# Designing a nanobody against a cyanobacterial HEPN domain-containing protein

The target is a HEPN domain-containing protein from Cyanobacteriota.

Target sequence: MEDYQAAHGQRDQDTGALHRGDRKIAAMHWGGCTIECLLKAMILAQIGNPQQRQWHTSQQPQPHGIERPGHDLQDALRKHQKLADRVNKFPEVRSWLSRVNDPGGHFIHLRYSADEPDSEAYKEWWTAYERLYRWLVKQTTQM

Starting nanobody, numbered sequentially along the chain: DVQLVESGGGLVQPGGSLRLSCAASESSLRNYIIAWYRQGPGEQRELVAVITRKGTAFYADSVKGRFTISRDNAKNMVYLLMSNLRPEDTAVYYCNRLLSEPWGQGTQVTVSS

This is the structural model for those sequences.
Amino acid sequence: MEDYQAAHGQRDQDTGALHRGDRKIAAMHWGGCTIECLLKAMILAQIGNPQQRQWHTSQQPQPHGIERPGHDLQDALRKHQKLADRVNKFPEVRSWLSRVNDPGGHFIHLRYSADEPDSEAYKEWWTAYERLYRWLVKQTTQM
Amino acid sequence: DVQLVESGGGLVQPGGSLRLSCAASESSLRNYIIAWYRQGPGEQRELVAVITRKGTAFYADSVKGRFTISRDNAKNMVYLLMSNLRPEDTAVYYCNRLLSEPWGQGTQVTVSS
């Protein structure tokens, strides 16, 4: 819990630095991780009692916990119905989420890739990343 | 690792104004998304305003148009200007990095005639 809540801002800063340094693969990887962290923080924040903000897993069952999502941003979103409903309302947001989740293969697999994206694909990714992050931050005021 | 300290709360009449301050002791705030939260008596803590690193602000509907969040990176401060205060704004107000722990002591705002 604390890792995601503390981490998403730091990872957005890292993603920005990688973008400015033209480190496209790393930016897309860490940008995906940034959104993952923010989504996980938002999922856990649904639990009103801070002492109960723990993941439910097969190795650590919790009576009131939420099942821990993996790295797929669409799967993580399913753990937050109110946010999922809002995402589904806006086709642009769905498109941004899809592009950040899968910028040419799932973002988490980019840690094993040396394949540079073309410039236009990368520019589209960066736009989607910035808009999605900003949009999600805005949603925190409406939950 | 970031310790934030809230100040500026107090007793104010309905319709009045207050400015809350958020200071960091050991870290630069310019690197973080900062949010103000509040917790009324017997209520859950709610996020009321957030400001991005670049200065874009968003607000909960309950305070939109009355509250203004801002940052002054030169002074390493984040502020919440609260105007046209109502009794339902009575709460302990906290600043923090967005969706982060731990929480400071907060600053009490009481709106009463």
């Amino acid at each position: 819990m604390e890792d995601y809540q503390a981490a998403h801002g730091q990872r957005d800063q890292d993603t920005g630095a990688l973008h400015r340094g033209d480190r496209k693969i790393a930016a897309m990887h860490w940008g995906g991780c940034t959104i993952e962290c923010l989504l996980k923080a938002m999922i856990l924040a649904q639990i009103g009692n801070p002492q109960q903000r723990q993941w439910h897993t097969s190795q650590q069952p919790q009576p009131h916990g939420i099942e821990r999502p993996g790295h797929d941003l669409q799967d993580a979103l399913r753990k937050h119905q109110k946010l999922a409903d809002r995402v589904n309302k806006f086709p642009e947001v769905r498109s941004w989420l899809s592009r950040v989740n899968d910028p040419g293969g799932h973002f988490i697999h980019l840690r094993y890739s040396a394949d540079e994206p073309d410039s236009e694909a990368y520019k589209e990714w960066w736009t989607a990343y910035e808009r999605l992050y900003r949009w999600l931050v805005k949603q925190t005021t409406q939950m | 690792d970031v310790q934030l300290v809230e100040s500026g709360g107090g007793l104010v009449q309905p319709g009045g104004s207050l400015r809350l301050s958020c200071a960091a002791s050991e870290s630069s705030l310019r690197n973080y998304i900062i949010a103000w939260y509040r917790q009324g008596p017997g209520e859950q803590r709610e996020l009321v305003a957030v400001i991005t690193r670049k200065g874009t602000a968003f607000y909960a509907d309950s305070v939109k148009g009355r509250f203004t969040i801002s940052r002054d990176n030169a002074k390493n401060m984040v502020y919440l200007l609260m105007s046209n205060l109502r009794p339902e704004d009575t709460a302990v107000y906290y600043c923090n990095r967005l969706l982060s722990e731990p929480w400071g002591q907060g600053t009490q705002v009481t709106v009463s005639s």

The structures and binding effects described here may be plausible, but all are computed and none is measured.

1. What happens when L98Q puts a polar side chain into the binder's CDR3? The variant is predicted to bind far worse. Leu98 rests against target His8, Val137 and Thr140 and makes a backbone hydrogen bond to His8, whereas the glutamine variant cannot be placed reliably on the target. An amide is costly to remove from water, so it is probably a poor substitute for leucine in this packing.

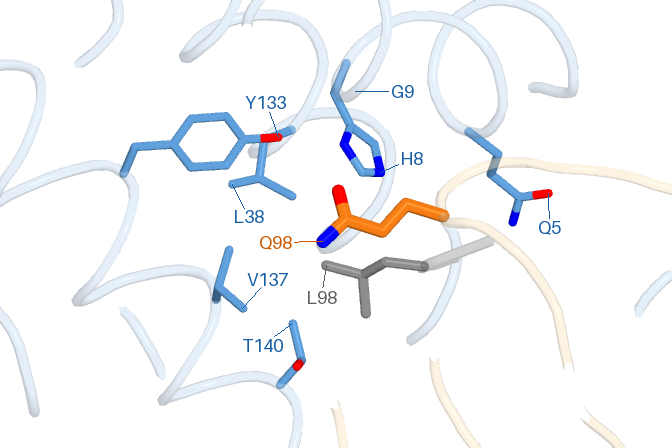
L98Q is overlaid on the parent pose, with the old side chain in gray, the new one in orange and target residues, including His8, Val137 and Thr140, in blue. Dashes in these pictures mark polar contacts in a single prediction; a bond that most other predictions lack is treated as absent in the text.

2. How does the binder respond to N31Q in CDR1 together with R97I in CDR3? The pair is expected to reduce affinity sharply. In the parent sequence, Asn31 lies against target Gln13 and Arg97 only grazes target Ala6. With the amide lengthened and the positive charge removed, no dependable complex emerges, and the loss cannot be assigned to either substitution alone.

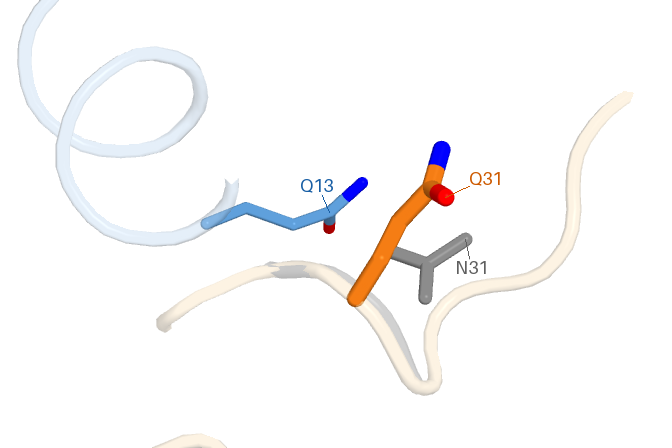
N31Q is overlaid on the parent pose beside target Gln13.

3. Does K54R, an exchange of one positive residue for another in CDR2, make a difference? It is expected to enhance affinity, and it enters the parent sequence. Lys54 forms a salt bridge with target Glu130, while Arg54 pairs with target Asp12, perhaps helped by its longer reach and broad guanidinium group. CDR1 adjusts too: binder Tyr32 settles against target Ala6, and binder Ile33 trades contact with target Tyr133 for packing on His8 and a backbone hydrogen bond to Gln5. These gains appear to outweigh the loss of binder Tyr59's backbone bond to target Thr141 and binder Leu98's packing against target His8.

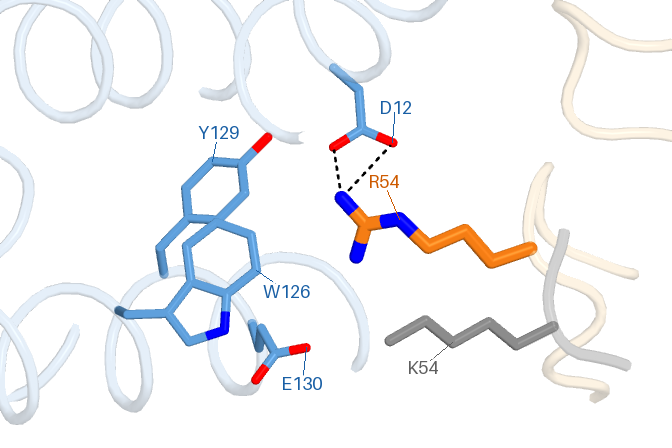
K54R is shown with target Asp12, Trp126, Tyr129 and Glu130.

4. What follows when R97S places a small, neutral residue in CDR3? The result is expected to be a much weaker binder. In the new parent sequence, Arg97 forms a salt bridge with target Asp3. Serine cannot supply that charge, and the nanobody adopts a different pose in which Ser97 merely brushes target His29. This suggests that the salt bridge helps orient the binder.

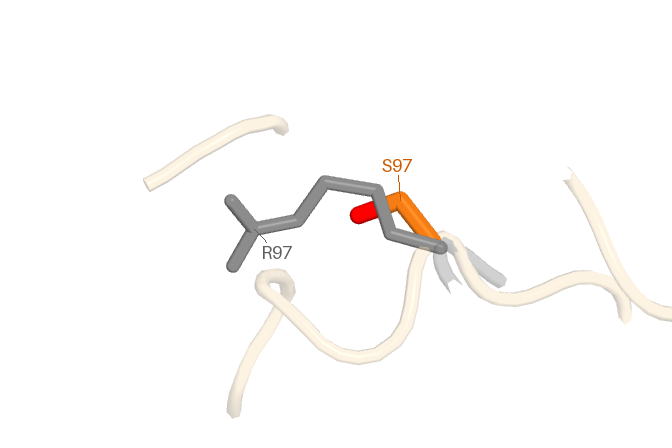
R97S is shown with the parent binder overlaid on the variant's pose and no target residue close enough to draw.

5. How does an aromatic ring fare in CDR3, with L98Y? This substitution is predicted to be severely damaging. Leu98 sits against target Thr140, and with tyrosine there is no convincing bound arrangement to inspect. Taken with the glutamine variant, this points to a site that prefers a moderately sized aliphatic side chain to a polar or bulky one.

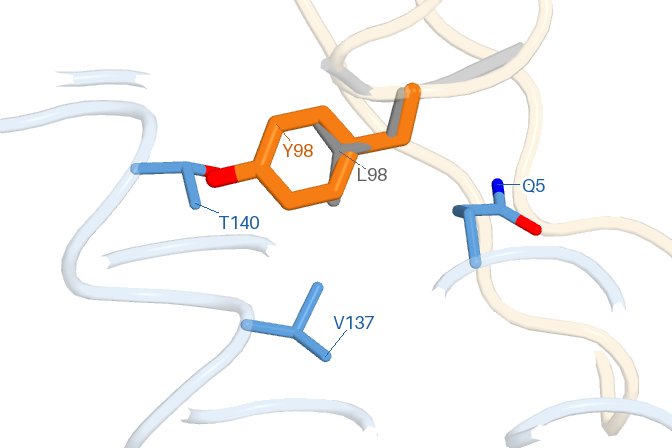
L98Y is overlaid on the parent pose near target Gln5, Val137 and Thr140.

6. What is the effect of I33T, which keeps a branched side chain in CDR1 but makes it smaller and more polar? The variant is predicted to bind much worse. Ile33 nestles against target His8 and Val137 and makes a backbone hydrogen bond to Gln5, while Thr33 only skims target Tyr133 and Val137. In CDR3, Ser100 gains contact with target Gln5, but Leu99 leaves target Ala45. Isoleucine's nonpolar bulk probably fills the space between the proteins and steadies the backbone for its hydrogen bond.

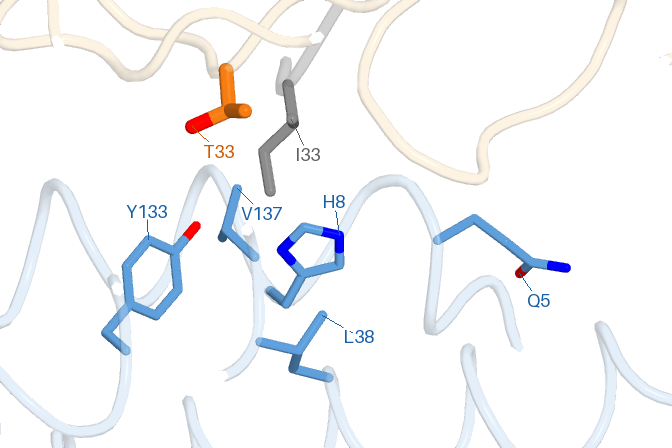
I33T is shown with target Gln5, His8, Tyr133 and Val137.

7. What does F58Q do in CDR2? It is expected to reduce affinity greatly. Phe58 lies across Arg134, Val137 and Lys138 on a target helix, and the glutamine variant has no trustworthy pose. Although arginine and lysine have charged tips, their hydrocarbon stems can join valine in a nonpolar surface, which likely suits a phenyl ring better than an amide.

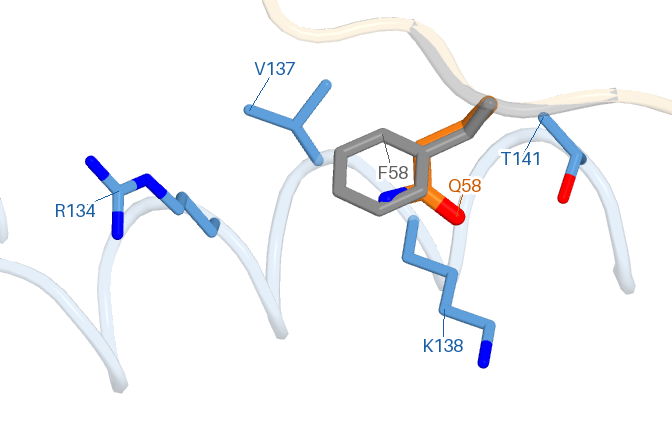
F58Q is overlaid on the parent pose with target Arg134, Val137, Lys138 and Thr141.

8. What comes of adding a large ring to CDR2 through T56W? The substitution is predicted to be tolerated, with binding about unchanged, and it is not carried forward. Thr56 makes only glancing contact with target Arg134. Trp56 leans on both Tyr133 and Arg134 of the target, and binder Arg54 gains a salt bridge with target Glu130. The contacts do not explain why these additions bring no net benefit.

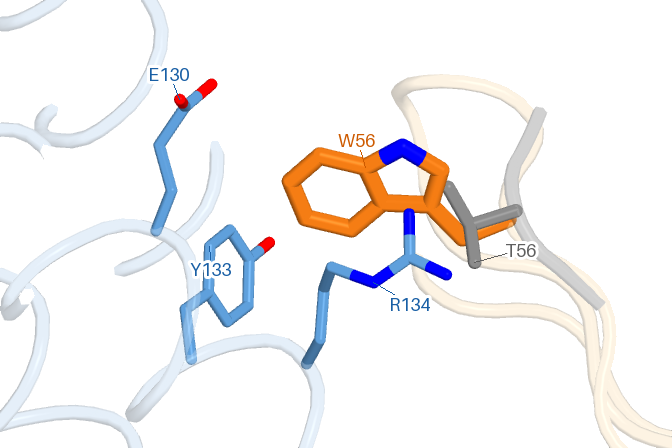
T56W is shown with target Glu130, Tyr133 and Arg134.

9. How does the shorter, uncharged side chain of R54N perform in CDR2? This variant is expected to be a far weaker binder. The salt bridge to target Asp12 disappears, and Asn54 scarcely reaches target Arg134. Binder Thr52, Arg53 and Glu101 also lose their packing against target Val137, Gly9 and Pro50, respectively, though binder Ile33 regains target Tyr133. Since lysine and arginine each find an acidic partner, position 54 seems to need a long, positive side chain.

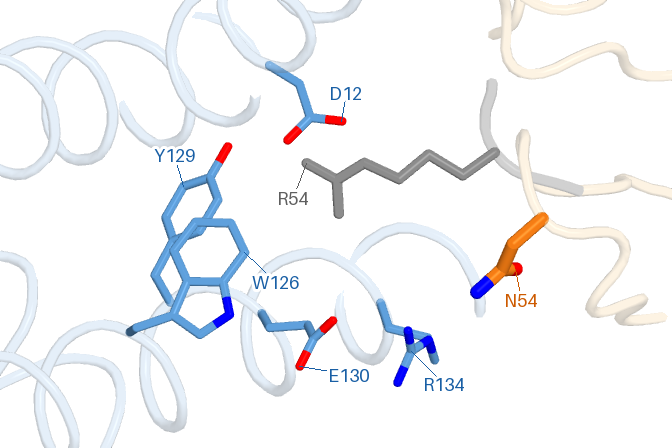
R54N is shown with target Asp12, Glu130 and Arg134.

10. Can methionine, nonpolar but flexible, stand in for the CDR2 phenylalanine in F58M? The variant is predicted to bind far worse. Met58 touches target Arg134, Val137 and Lys138 just as Phe58 does, and binder Leu98 even gains a backbone hydrogen bond to target Gln5, so the contacts alone do not account for the result. One possibility is that a flat, rigid ring covers this surface better and gives up less freedom on binding.

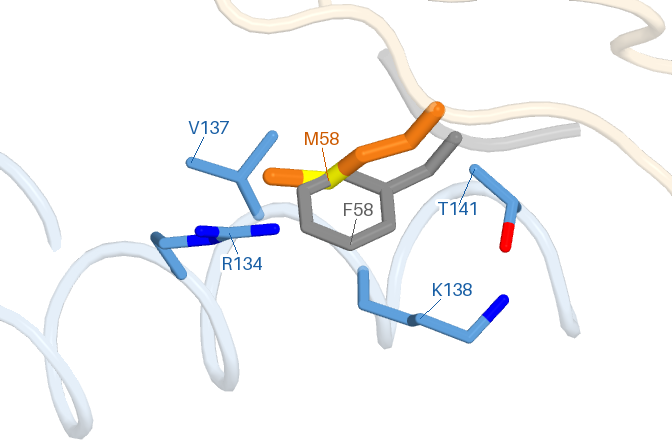
F58M is shown with target Arg134, Val137, Lys138 and Thr141.

11. Does it matter if T52S removes a methyl group from CDR2? The change is predicted to be highly damaging. Thr52 is tucked against target Tyr133 and Val137, and the serine variant's position on the target is uncertain. Because serine keeps the hydroxyl, the methyl group is the likely contributor, either through nonpolar packing or by restraining the loop.

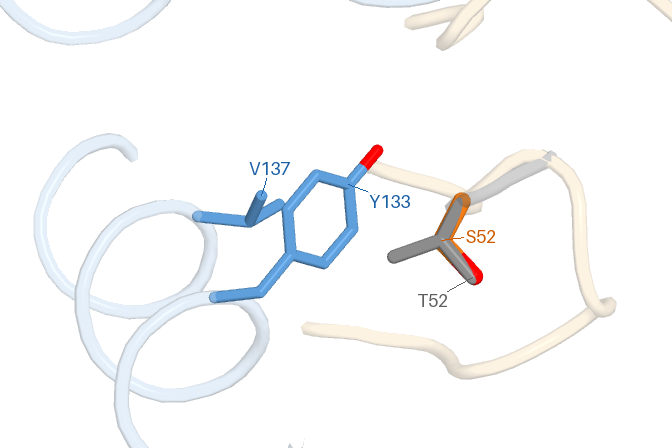
T52S is overlaid on the parent pose beside target Tyr133 and Val137.

12. What happens when Y32W exchanges one aromatic residue for another in CDR1? It is expected to reduce affinity, though less drastically than the preceding substitution. Tyr32 rests on target Ala6, but Trp32 holds no lasting contact. Binder Ile33 loses its backbone bond to target Gln5 and its packing on His8, and binder Thr52 parts from target Val137. New contacts from binder Asn31, Ile33 and Tyr59 to target Gln13, Tyr133 and Thr141, respectively, apparently do not compensate. The larger ring may unseat CDR1.

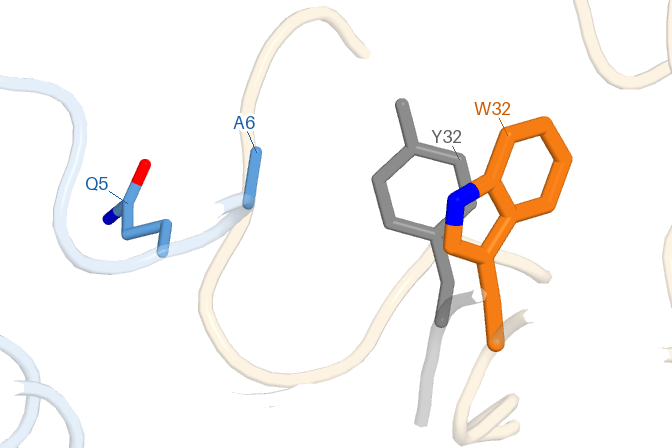
Y32W is shown with target Gln5 and Ala6.

13. How does tryptophan fare in CDR2 when introduced by F58W? The outcome is expected to be a much weaker binder. The packing of Phe58 against target Arg134, Val137 and Lys138 gives way to a complex that cannot be modelled with confidence. Aromatic character alone seems insufficient, and the indole may be too large or awkwardly shaped for this spot.

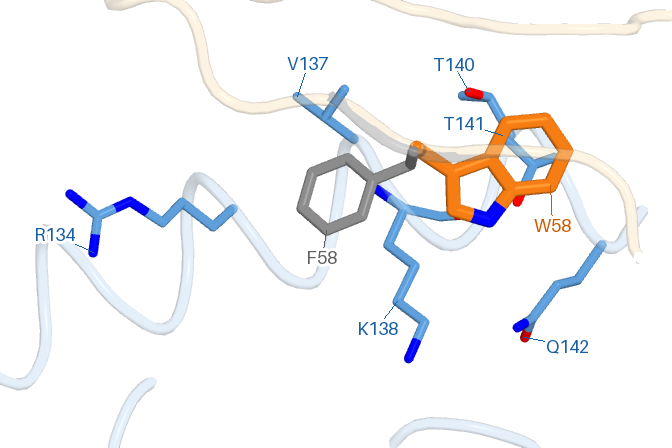
F58W is overlaid on the parent pose near target Arg134, Val137, Lys138 and Thr141.

14. What about F58L, which offers a compact, branched hydrocarbon at the same position? It is predicted to bind far worse. No reliable pose shows leucine taking over the ring's contacts with target Arg134, Val137 and Lys138. With glutamine, methionine, tryptophan and leucine all disfavored, the surface appears to select for the particular size and flatness of phenylalanine.

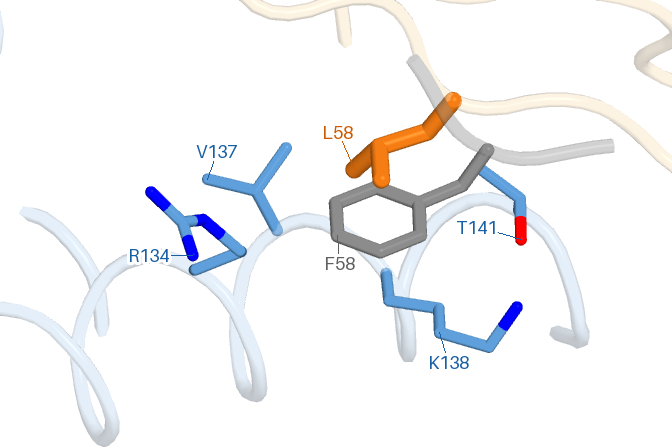
F58L is shown with target Arg134, Val137, Lys138 and Thr141.

15. What does a negative charge in CDR2 do, as introduced by T56D? The substitution is predicted to be advantageous, and it joins K54R in the parent sequence. Where Thr56 hardly meets target Arg134, Asp56 packs against it, and binder Arg30 gains a hydrogen bond to target Gln13. Tryptophan also reaches that arginine without benefit, so the attraction between opposite charges is a likelier explanation than added contact.

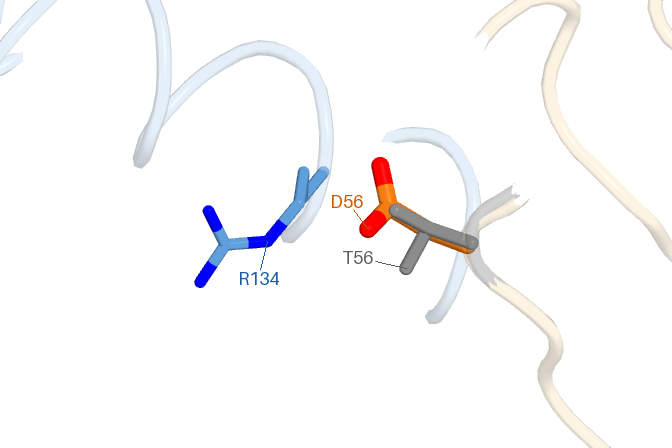
T56D is shown beside target Arg134.

16. How does the binder respond to a positive charge at the end of CDR2, with Y59R? Affinity is expected to stay about the same, and the parent sequence keeps its tyrosine. Either residue makes only marginal contact with target Thr141 and Gln142, which suggests that this side chain contributes little. The hydrogen bond from binder Arg30 to target Gln13 is lost at no evident cost.

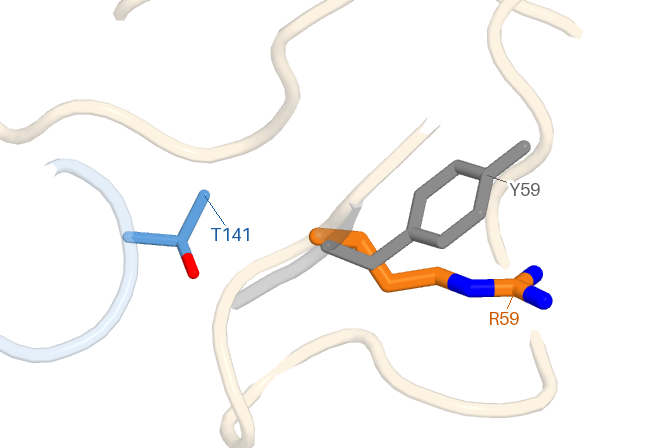
Y59R is shown beside target Thr141.

17. What results from combining N31P in CDR1 with L99F in CDR3? The variant is predicted to bind better, and both substitutions are kept. Asn31's hydrogen bond to target Gln13 is replaced by Pro31 packing against target Ala6 and Gln10. Phe99 retains leucine's contacts with target Ala41, Met42 and Ala45 and adds a backbone hydrogen bond to the target's Arg53. Elsewhere, binder Tyr32 gains a hydrogen bond to target Asp3, binder Ile33 packs against target Gln5, and binder Val50 shifts from target Val137 to Thr141. The binder's own Arg53 loses its salt bridge to target Asp12, and binder Arg30 its bond to target Gln13. Proline may stiffen CDR1 and phenylalanine may fill its nonpolar patch more fully, but neither is tested alone, so neither can take the credit.

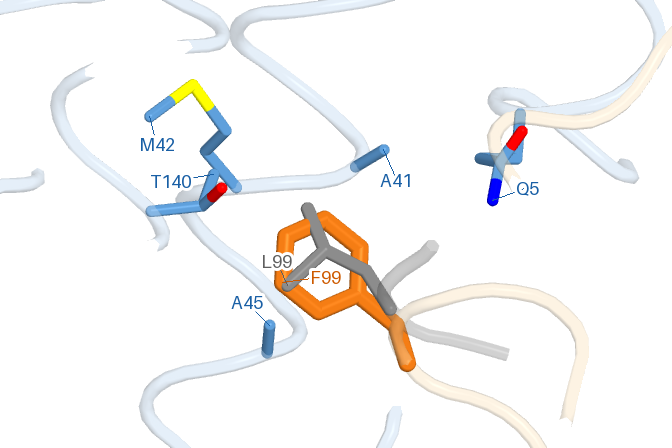
L99F is shown with target Gln5, Ala41, Met42, Ala45 and Thr140.

The best design overall carries N31P, K54R, T56D and L99F. It has a confidently modelled interface and is predicted to bind far better than the starting nanobody.

Final sequence: DVQLVESGGGLVQPGGSLRLSCAASESSLRPYIIAWYRQGPGEQRELVAVITRRGDAFYADSVKGRFTISRDNAKNMVYLLMSNLRPEDTAVYYCNRLFSEPWGQGTQVTVSS

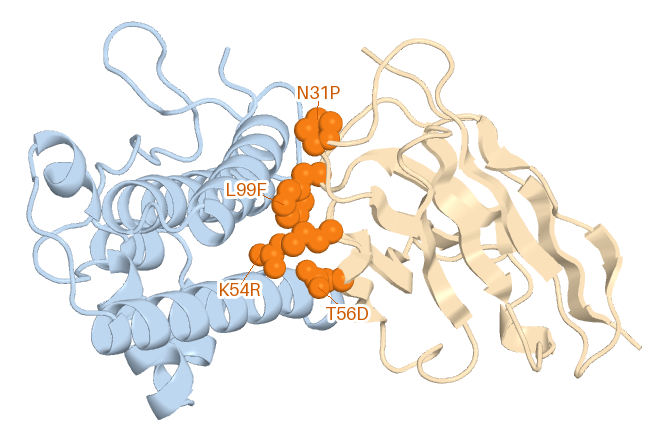
The whole final complex is shown with the target in pale blue, the binder in pale orange and the side chains that differ from the start as orange spheres.

Against this target, the predictions favor closely fitted nonpolar side chains on the helical surface around its Val137. Binder Phe58 supplies a phenyl ring across target Arg134, Val137 and Lys138, while binder Ile33 provides branched hydrocarbon bulk against target Gln5, His8 and Val137. Binder Thr52 needs its methyl group beside target Tyr133 and Val137, and binder Leu98 offers a medium aliphatic side chain to target Thr140. Phenylalanine at binder position 99, over target Ala41, Met42 and Ala45, is favored in combination with proline at 31, and tyrosine is preferred to tryptophan at 32.

Around this core, the predictions favor complementary charges. In the final model, binder Arg54 forms a salt bridge with target Asp12, and binder Asp56 forms one with target Arg134. Binder Arg97 is also worth keeping, although its pairing with target Asp3 appears in an intermediate design and not in the final one. The changes to avoid are removing the positive charge at binder positions 54 or 97, trimming 33 or 52, making 98 polar or bulky, and replacing Phe58, even with another hydrophobic residue.